# Fitting an antibody to the charged surface of a YhbY family protein

The site on this YhbY family RNA-binding protein from a Tissierellia bacterium posed a problem of mixed chemistry. Its helices set acidic side chains among nonpolar ones, while a nearby loop was rich in arginine. A binder had to accommodate both charges and still pack closely.

The target sequence was: MISGKDRSYLKGLAHNLQPLLHIGKNGLSESFYAEADKILDDHELVKFAILDAADLKAKPTANQVAEALEAEFIQAVGKKFVLYRRSRTLSAADRIRLP

The starting antibody Fv was: VH: EVQLQESGPSLVKPSQTLSLTCSVTGDSVSSQSWSWIRKFPGNKLEYMGYISFSGSTYYHPSLKSRISITRDTSKNQYYLQLNSVTTEDTATYYCASSRGAVWGAGTTVTVSS VL: DIVLTQSPATLSVTPGDSVSLSCRASQSVQALLHWYQQKSHESPRLLIKYIAARLSGIPSRFSGSGSGTDFTLSINSVETEDFGMYFCQQIYISSRTFGGGTKLEIK

Computed backbone of the complex, before any changes:
Amino acid sequence: MISGKDRSYLKGLAHNLQPLLHIGKNGLSESFYAEADKILDDHELVKFAILDAADLKAKPTANQVAEALEAEFIQAVGKKFVLYRRSRTLSAADRIRLP
Amino acid sequence: EVQLQESGPSLVKPSQTLSLTCSVTGDSVSSQSWSWIRKFPGNKLEYMGYISFSGSTYYHPSLKSRISITRDTSKNQYYLQLNSVTTEDTATYYCASSRGAVWGAGTTVTVSS
Amino acid sequence: DIVLTQSPATLSVTPGDSVSLSCRASQSVQALLHWYQQKSHESPRLLIKYIAARLSGIPSRFSGSGSGTDFTLSINSVETEDFGMYFCQQIYISSRTFGGGTKLEIK
Repeated sequence: MISGKDRSYLKGLAHNLQPLLHIGKNGLSESFYAEADKILDDHELVKFAILDAADLKAKPTANQVAEALEAEFIQAVGKKFVLYRRSRTLSAADRIRLP
Repeated sequence: EVQLQESGPSLVKPSQTLSLTCSVTGDSVSSQSWSWIRKFPGNKLEYMGYISFSGSTYYHPSLKSRISITRDTSKNQYYLQLNSVTTEDTATYYCASSRGAVWGAGTTVTVSS
Repeated sequence: DIVLTQSPATLSVTPGDSVSLSCRASQSVQALLHWYQQKSHESPRLLIKYIAARLSGIPSRFSGSGSGTDFTLSINSVETEDFGMYFCQQIYISSRTFGGGTKLEIK
């Protein structure tokens, strides 16, 4: 797991992020996982939003998605959660530098 | 392009420790998760475990008392250690990346007296 | 742990036939099911992620479907290079279990 210091740094970066993925009535579908996997490679730190129609709780959902995608759980607030995964496709210069 | 290469002994005696190395080229060993998988005689695959990009490990419950997966970022390698082997551990051992997108060629290990 | 049961164990076909390979999970794995091919003397090759997402370079004759506990890999018009072993894998829990495999062989 990443350190508590790294997690706190990433929480700070996540404060102003807009959700890149929304989870709707279809829930954690095949298309959701395929898209989430790619977006984590493109952005590393990603905010997700759970729409009311999904009937899912943020923290359990975040933990499920994090485990499936080998990502780190960063935070869950309201109906949003943030995951981090080091990119397999970005150059070292484009990756987030952890303290 | 990422490439993986297994190395280690092809013959190990029962009760000894099997030690294998996976050399990673084309990416840093800390950039993603890496796994060990084995294929038994009879074409059965077993997912042995993985080491995540953050260094955390998961081990298959049936192996948890005997297995260790570690890495060395300075050598860009990760390792399998399997203690107290028996003939039932005879298999082809593979290292692999990111839920199976990249695989090594495999190395066959026979456990025999 | 989650058991994946593949059927049939062996499927004998003529090139040009269309086939379906079954994988059943002992409990729901949601959409977290992958398919691999392994030809003789080769390493496994990931064909399809998340039930239906083909990897780059995988021919369109391969398709995946299903949900929850019942999954299918379909090959439309089998080609000679398609013969070999096919495995499903769940990644829903960390054991990441493989199915027992289906051997696709020439009739």

Residues are numbered sequentially along each chain, not by an antibody scheme. All structures and binding effects here were computed and would need experiments to confirm them. Each mutant was compared with the parent sequence, meaning the best design up to that point.

## Light CDR2 and the helical face

Light Ala53, which only grazed target Ala34, was changed to Met. This mutant was predicted to bind about as well as the parent sequence and was not kept. Methionine packed against Ala34, but that small contact apparently added little.

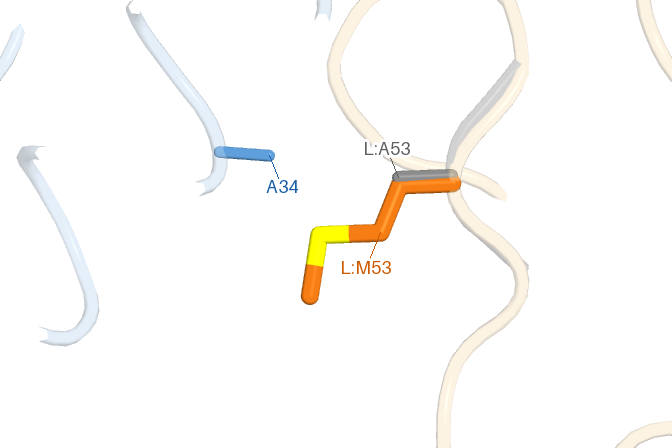
Light Ala53 to Met beside target Ala34, with the old side chain gray, the new one orange and target residues blue. Throughout, dashed lines are the polar contacts of just the one model drawn; the description keeps to bonds found in a majority of the models.

Light Tyr50 to Leu replaced a ring that lay against target Glu30, Tyr33, Ala34, Asp37 and Leu69 and hydrogen-bonded to Asp37. After this mutation, the model indicated a large loss in affinity. No reliable binding arrangement emerged, probably because leucine offered neither the broad ring nor its hydroxyl.

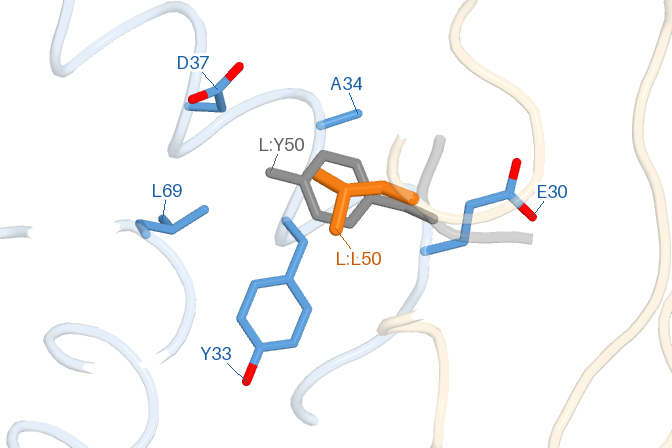
Light Tyr50 to Leu with target Glu30, Tyr33, Ala34, Asp37 and Leu69.

## Heavy CDR1, heavy CDR2 and light CDR1

Heavy Ser30 to His was paired with heavy Phe53 to Leu. The serine had a backbone hydrogen bond to target Arg86, and the phenylalanine packed against target Glu72, Tyr84, Arg85 and Arg86. The mutant showed reduced predicted binding and could not be placed with confidence. Losing the flat ring may have mattered, but the two effects could not be separated.

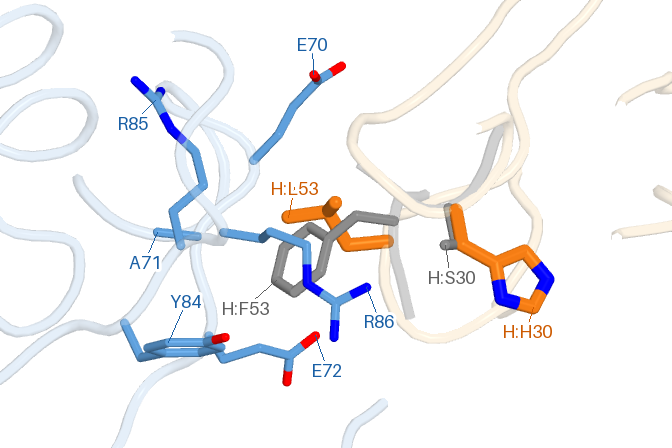
Heavy Phe53 to Leu and Ser30 to His, overlaid on the earlier pose near target Glu72, Tyr84, Arg85 and Arg86.

The same positions, with the same original contacts, next received heavy Ser30 to Leu and heavy Phe53 to Tyr. This mutant was computed to be roughly as good a binder as the parent sequence, which stayed in place. Leu30 hardly reached target Arg86, Tyr53 packed only against target Glu72, and heavy Arg99 lost its salt bridge to target Glu70. These thinner contacts did not explain the tie.

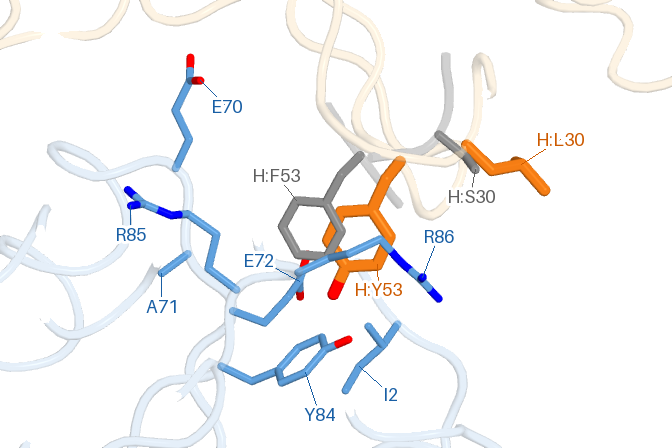
Heavy Phe53 to Tyr and Ser30 to Leu near target Glu72, Tyr84, Arg85 and Arg86.

Light Ala31 to Leu enlarged a residue resting on target Ser29 and Glu30. A large loss in affinity was predicted, and the complex had no dependable pose. The alanine probably filled a space too tight for a branched side chain.

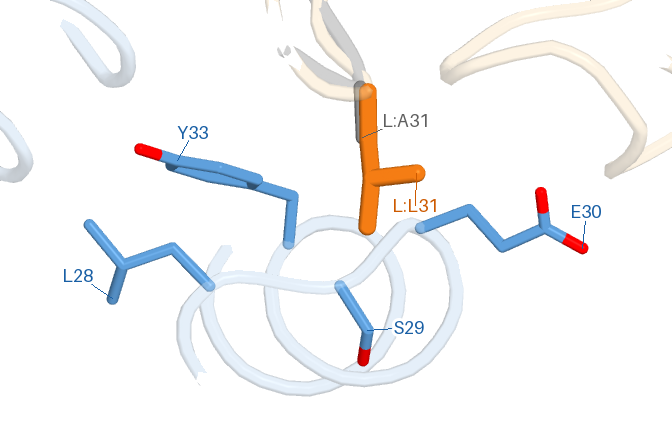
Light Ala31 to Leu, overlaid on the earlier pose beside target Leu28, Ser29, Glu30 and Tyr33.

Heavy Phe53 to Glu put an acid in place of the ring lying on target Glu72, Tyr84, Arg85 and Arg86. The mutant showed weaker modelled binding, with an uncertain placement. Despite the nearby arginines, glutamate probably could not replace the ring's packing, and Glu72 may have repelled it.

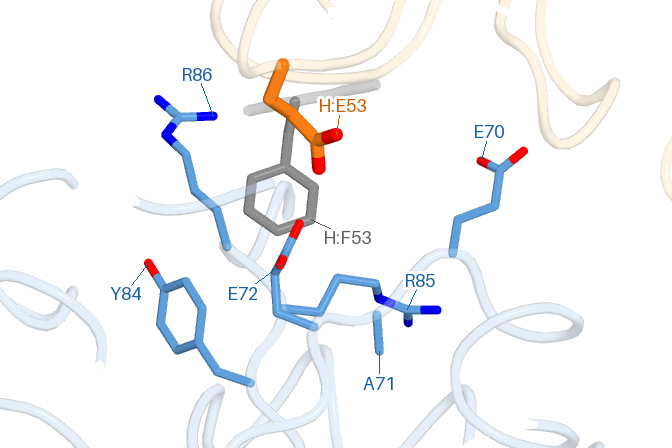
Heavy Phe53 to Glu near target Glu72, Tyr84, Arg85 and Arg86.

## The arginine loop and the helices

Heavy Ser30 to Asp came together with light Ile51 to Val. The serine's backbone bonded to target Arg86, while the isoleucine leaned on target Glu30. This mutant was predicted to be a far better binder and became the parent sequence. Asp30 kept the backbone bond and added a salt bridge to Arg86. Val51 still touched Glu30, although light Tyr50 no longer did. The new charge pair was a plausible cause, but neither mutation was tested alone.

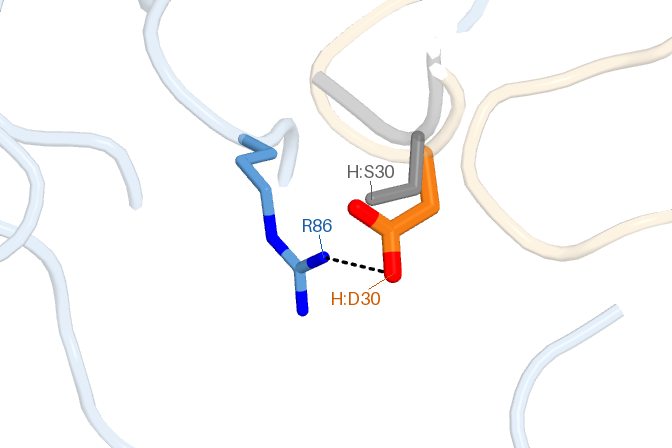
Heavy Ser30 to Asp beside target Arg86.

Light Tyr50 to His altered the ring that now covered target Tyr33, Ala34, Asp37 and Leu69 and bonded to Asp37. Computed affinity fell far below that of the parent sequence, and no trustworthy pose was found. Since both leucine and histidine fared poorly, the position seemed to need tyrosine's combination of size and hydroxyl reach.

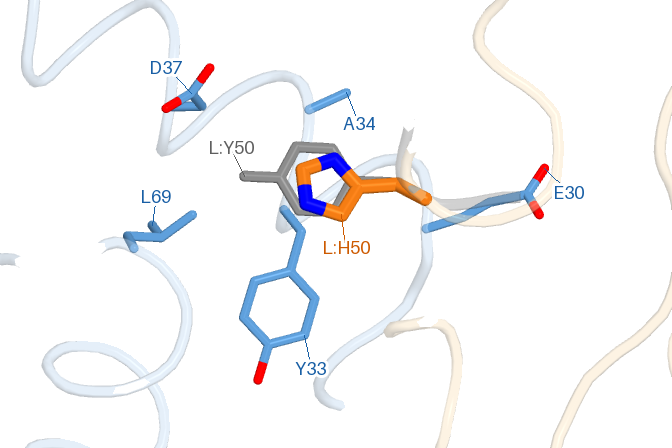
Light Tyr50 to His with target Glu30, Tyr33, Ala34, Asp37 and Leu69.

Heavy Ala101 to Asp changed a CDR3 residue with no lasting target contact. The mutant showed improved predicted binding and was carried forward. Asp101 formed a salt bridge with target Arg88, and light Ser94 gained a backbone hydrogen bond to target Glu67. The acid likely helped by pairing with an arginine that had been close to the like charge of heavy Arg99.

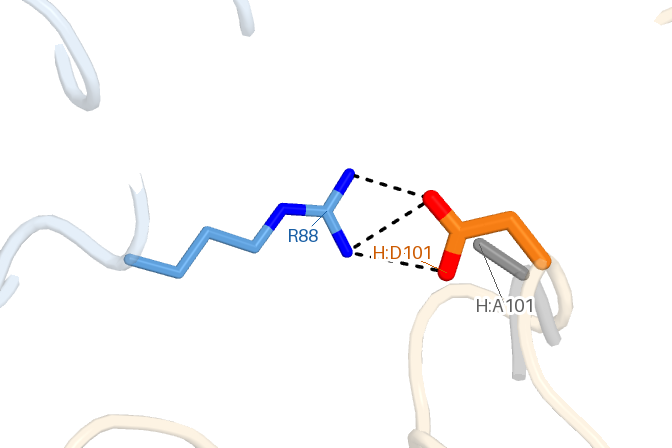
Heavy Ala101 to Asp beside target Arg88.

## The target's N-terminus, loop and Ala68 patch

Heavy Gln32 to Tyr was combined with heavy Ser56 to Met. The glutamine hydrogen-bonded to target Arg88, and the serine to the backbone of target Met1. This mutant was modelled as a worse binder than the parent sequence. Tyr32 packed on Arg88, while Met56 found no stable partner. Heavy Asp30 lost its salt bridge, and heavy Phe53 left target Tyr84 and Arg85. New polar contacts from heavy Asp27 and Ser31 to target Arg86, and from light Gln30 to target Gln64, apparently did not compensate. Either mutation could have been responsible.

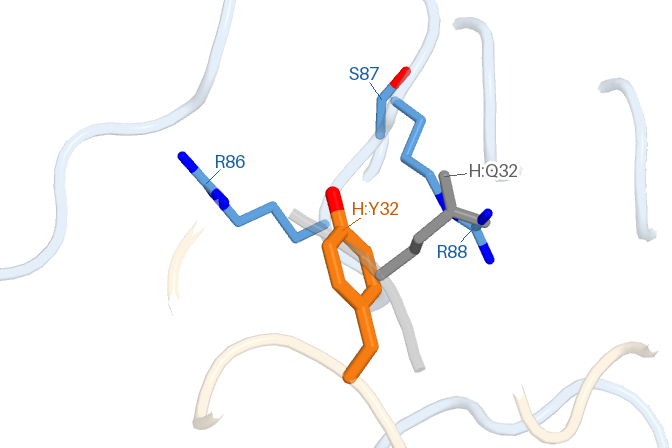
Heavy Gln32 to Tyr near target Arg86, Ser87 and Arg88.

Light Ile91 to Glu charged a CDR3 position that just brushed target Ala68. A loss in affinity was predicted. Glu91 sat near target Glu70, and repulsion probably shifted the interface. Light Lys49 lost its salt bridge to target Asp37, and light Tyr50 and Tyr92 lost packing on target Leu69 and Gln64, respectively. Heavy Tyr50 and light Gln30 gained contacts, seemingly too little to offset this.

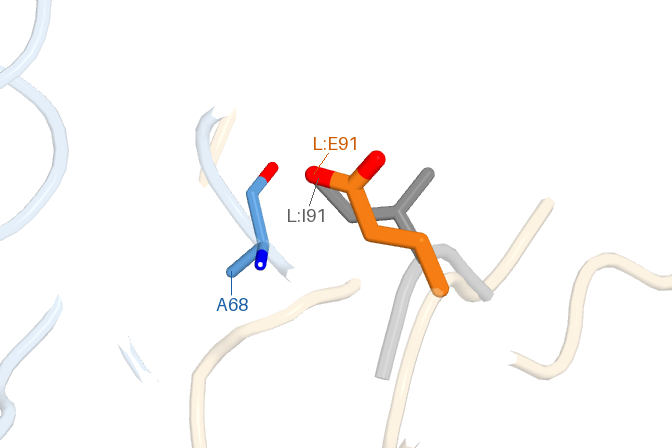
Light Ile91 to Glu beside target Ala68.

Light Leu32 to Ser shortened a side chain packed against target Tyr33 and Ala68. The mutant showed greatly reduced predicted binding. Serine scarcely reached either residue, though light Ile91 now packed on Ala68. Even distant bonds disappeared, from heavy Asp30 to target Arg86 and heavy Ser54 to target Glu72, suggesting that leucine's nonpolar bulk helped seat the whole antibody.

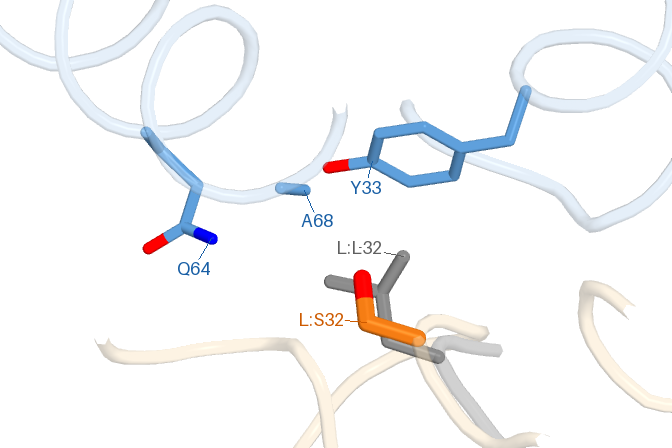
Light Leu32 to Ser with target Tyr33, Gln64 and Ala68.

## The heavy chain along the loop and strands

Heavy Ser31 to Ile replaced a residue that only skimmed target Arg86, Ser87 and Arg95. The mutant was predicted to be a better binder and became the parent sequence. Isoleucine packed against those residues and Arg88. Arginine has a hydrocarbon stem beneath its charged tip, which probably gave the larger nonpolar side chain a surface to rest on.

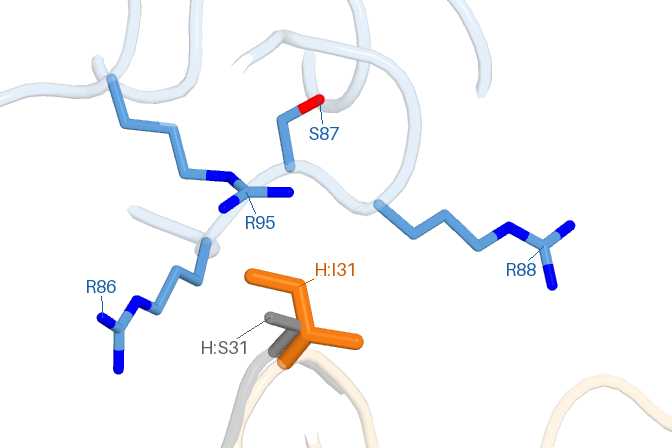
Heavy Ser31 to Ile with target Arg86, Ser87, Arg88 and Arg95.

Heavy Phe53 to Glu was tried again in this background, where the ring still lay on target Glu72, Tyr84, Arg85 and Arg86. The predicted loss in affinity was large. Glu53 held no steady contact, and heavy Asp30, Ser54 and Ser98 lost their bonds to target Arg86, Glu72 and Glu70, respectively. The ring appeared to support the polar contacts around it.

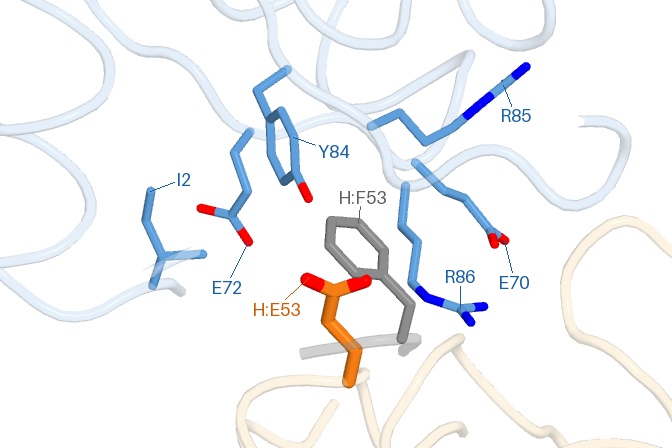
Heavy Phe53 to Glu near target Glu70, Glu72, Tyr84, Arg85 and Arg86.

Heavy Ile31 to Leu reshaped the side chain lying across target Arg86, Ser87, Arg88 and Arg95. Computed binding was essentially unchanged, so isoleucine stayed. Leucine packed only on Arg95, hinting that nonpolar bulk mattered more here than the exact contacts.

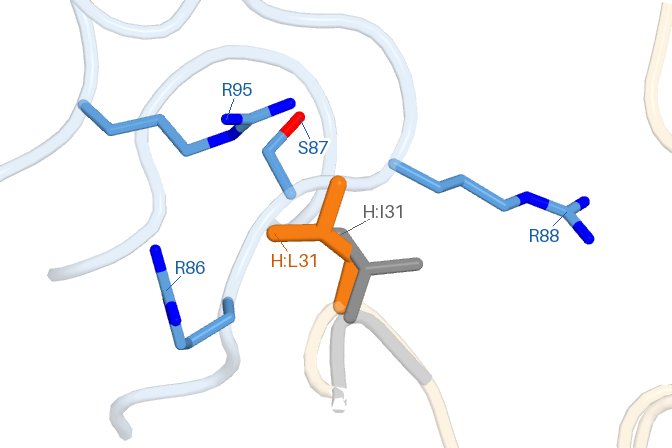
Heavy Ile31 to Leu with target Arg86, Ser87, Arg88 and Arg95.

Heavy Ser56 to Asp changed a residue hydrogen-bonded to the backbone of target Met1. This mutant was expected to bind about as well as the parent sequence and was not adopted. Aspartate kept the bond and packed on Met1, but its closeness to target Glu72 may have cancelled any benefit.

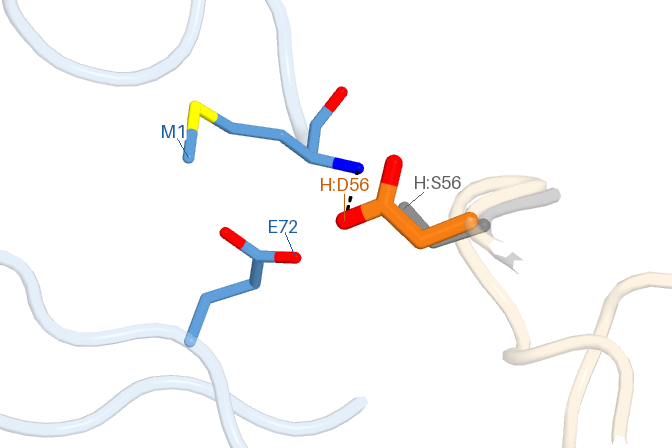
Heavy Ser56 to Asp with target Met1 and Glu72.

## The whole interface

The best design carried heavy Ser30 to Asp, Ser31 to Ile and Ala101 to Asp, plus light Ile51 to Val. It was predicted to bind far better than the starting antibody, with a confidently modelled interface.

Its sequence was: VH: EVQLQESGPSLVKPSQTLSLTCSVTGDSVDIQSWSWIRKFPGNKLEYMGYISFSGSTYYHPSLKSRISITRDTSKNQYYLQLNSVTTEDTATYYCASSRGDVWGAGTTVTVSS VL: DIVLTQSPATLSVTPGDSVSLSCRASQSVQALLHWYQQKSHESPRLLIKYVAARLSGIPSRFSGSGSGTDFTLSINSVETEDFGMYFCQQIYISSRTFGGGTKLEIK

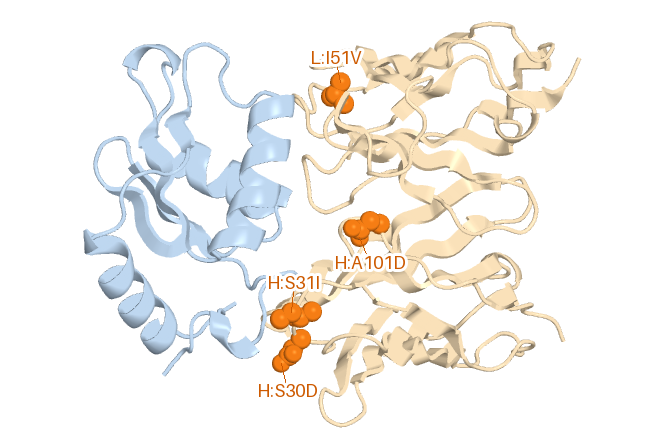
The final complex, with the target pale blue, the binder pale orange and side chains differing from the start as orange spheres.

On the helices, the predictions favored tyrosine at light 50, a small residue at light 31 and nonpolar bulk at light 32. Light Lys49, light Arg96 and heavy Arg99 supplied positive partners for target Asp37, Glu70 and Asp41.

Along the strands and arginine loop, they favored an aromatic ring at heavy 53, a branched nonpolar residue at heavy 31 and an acid at heavy 101 facing target Arg88. An acid at heavy 30 also appeared to suit target Arg86, though it was only tested with a second mutation. Small polar residues at heavy 54 and 56 held the target's N-terminus.

The predictions argued against crowding light 31, shrinking light 32 or replacing light Tyr50. They also disfavored acids at light 91 and heavy 53, both near target glutamates. Added negative charge looked most useful where it could reach an arginine without giving up existing packing.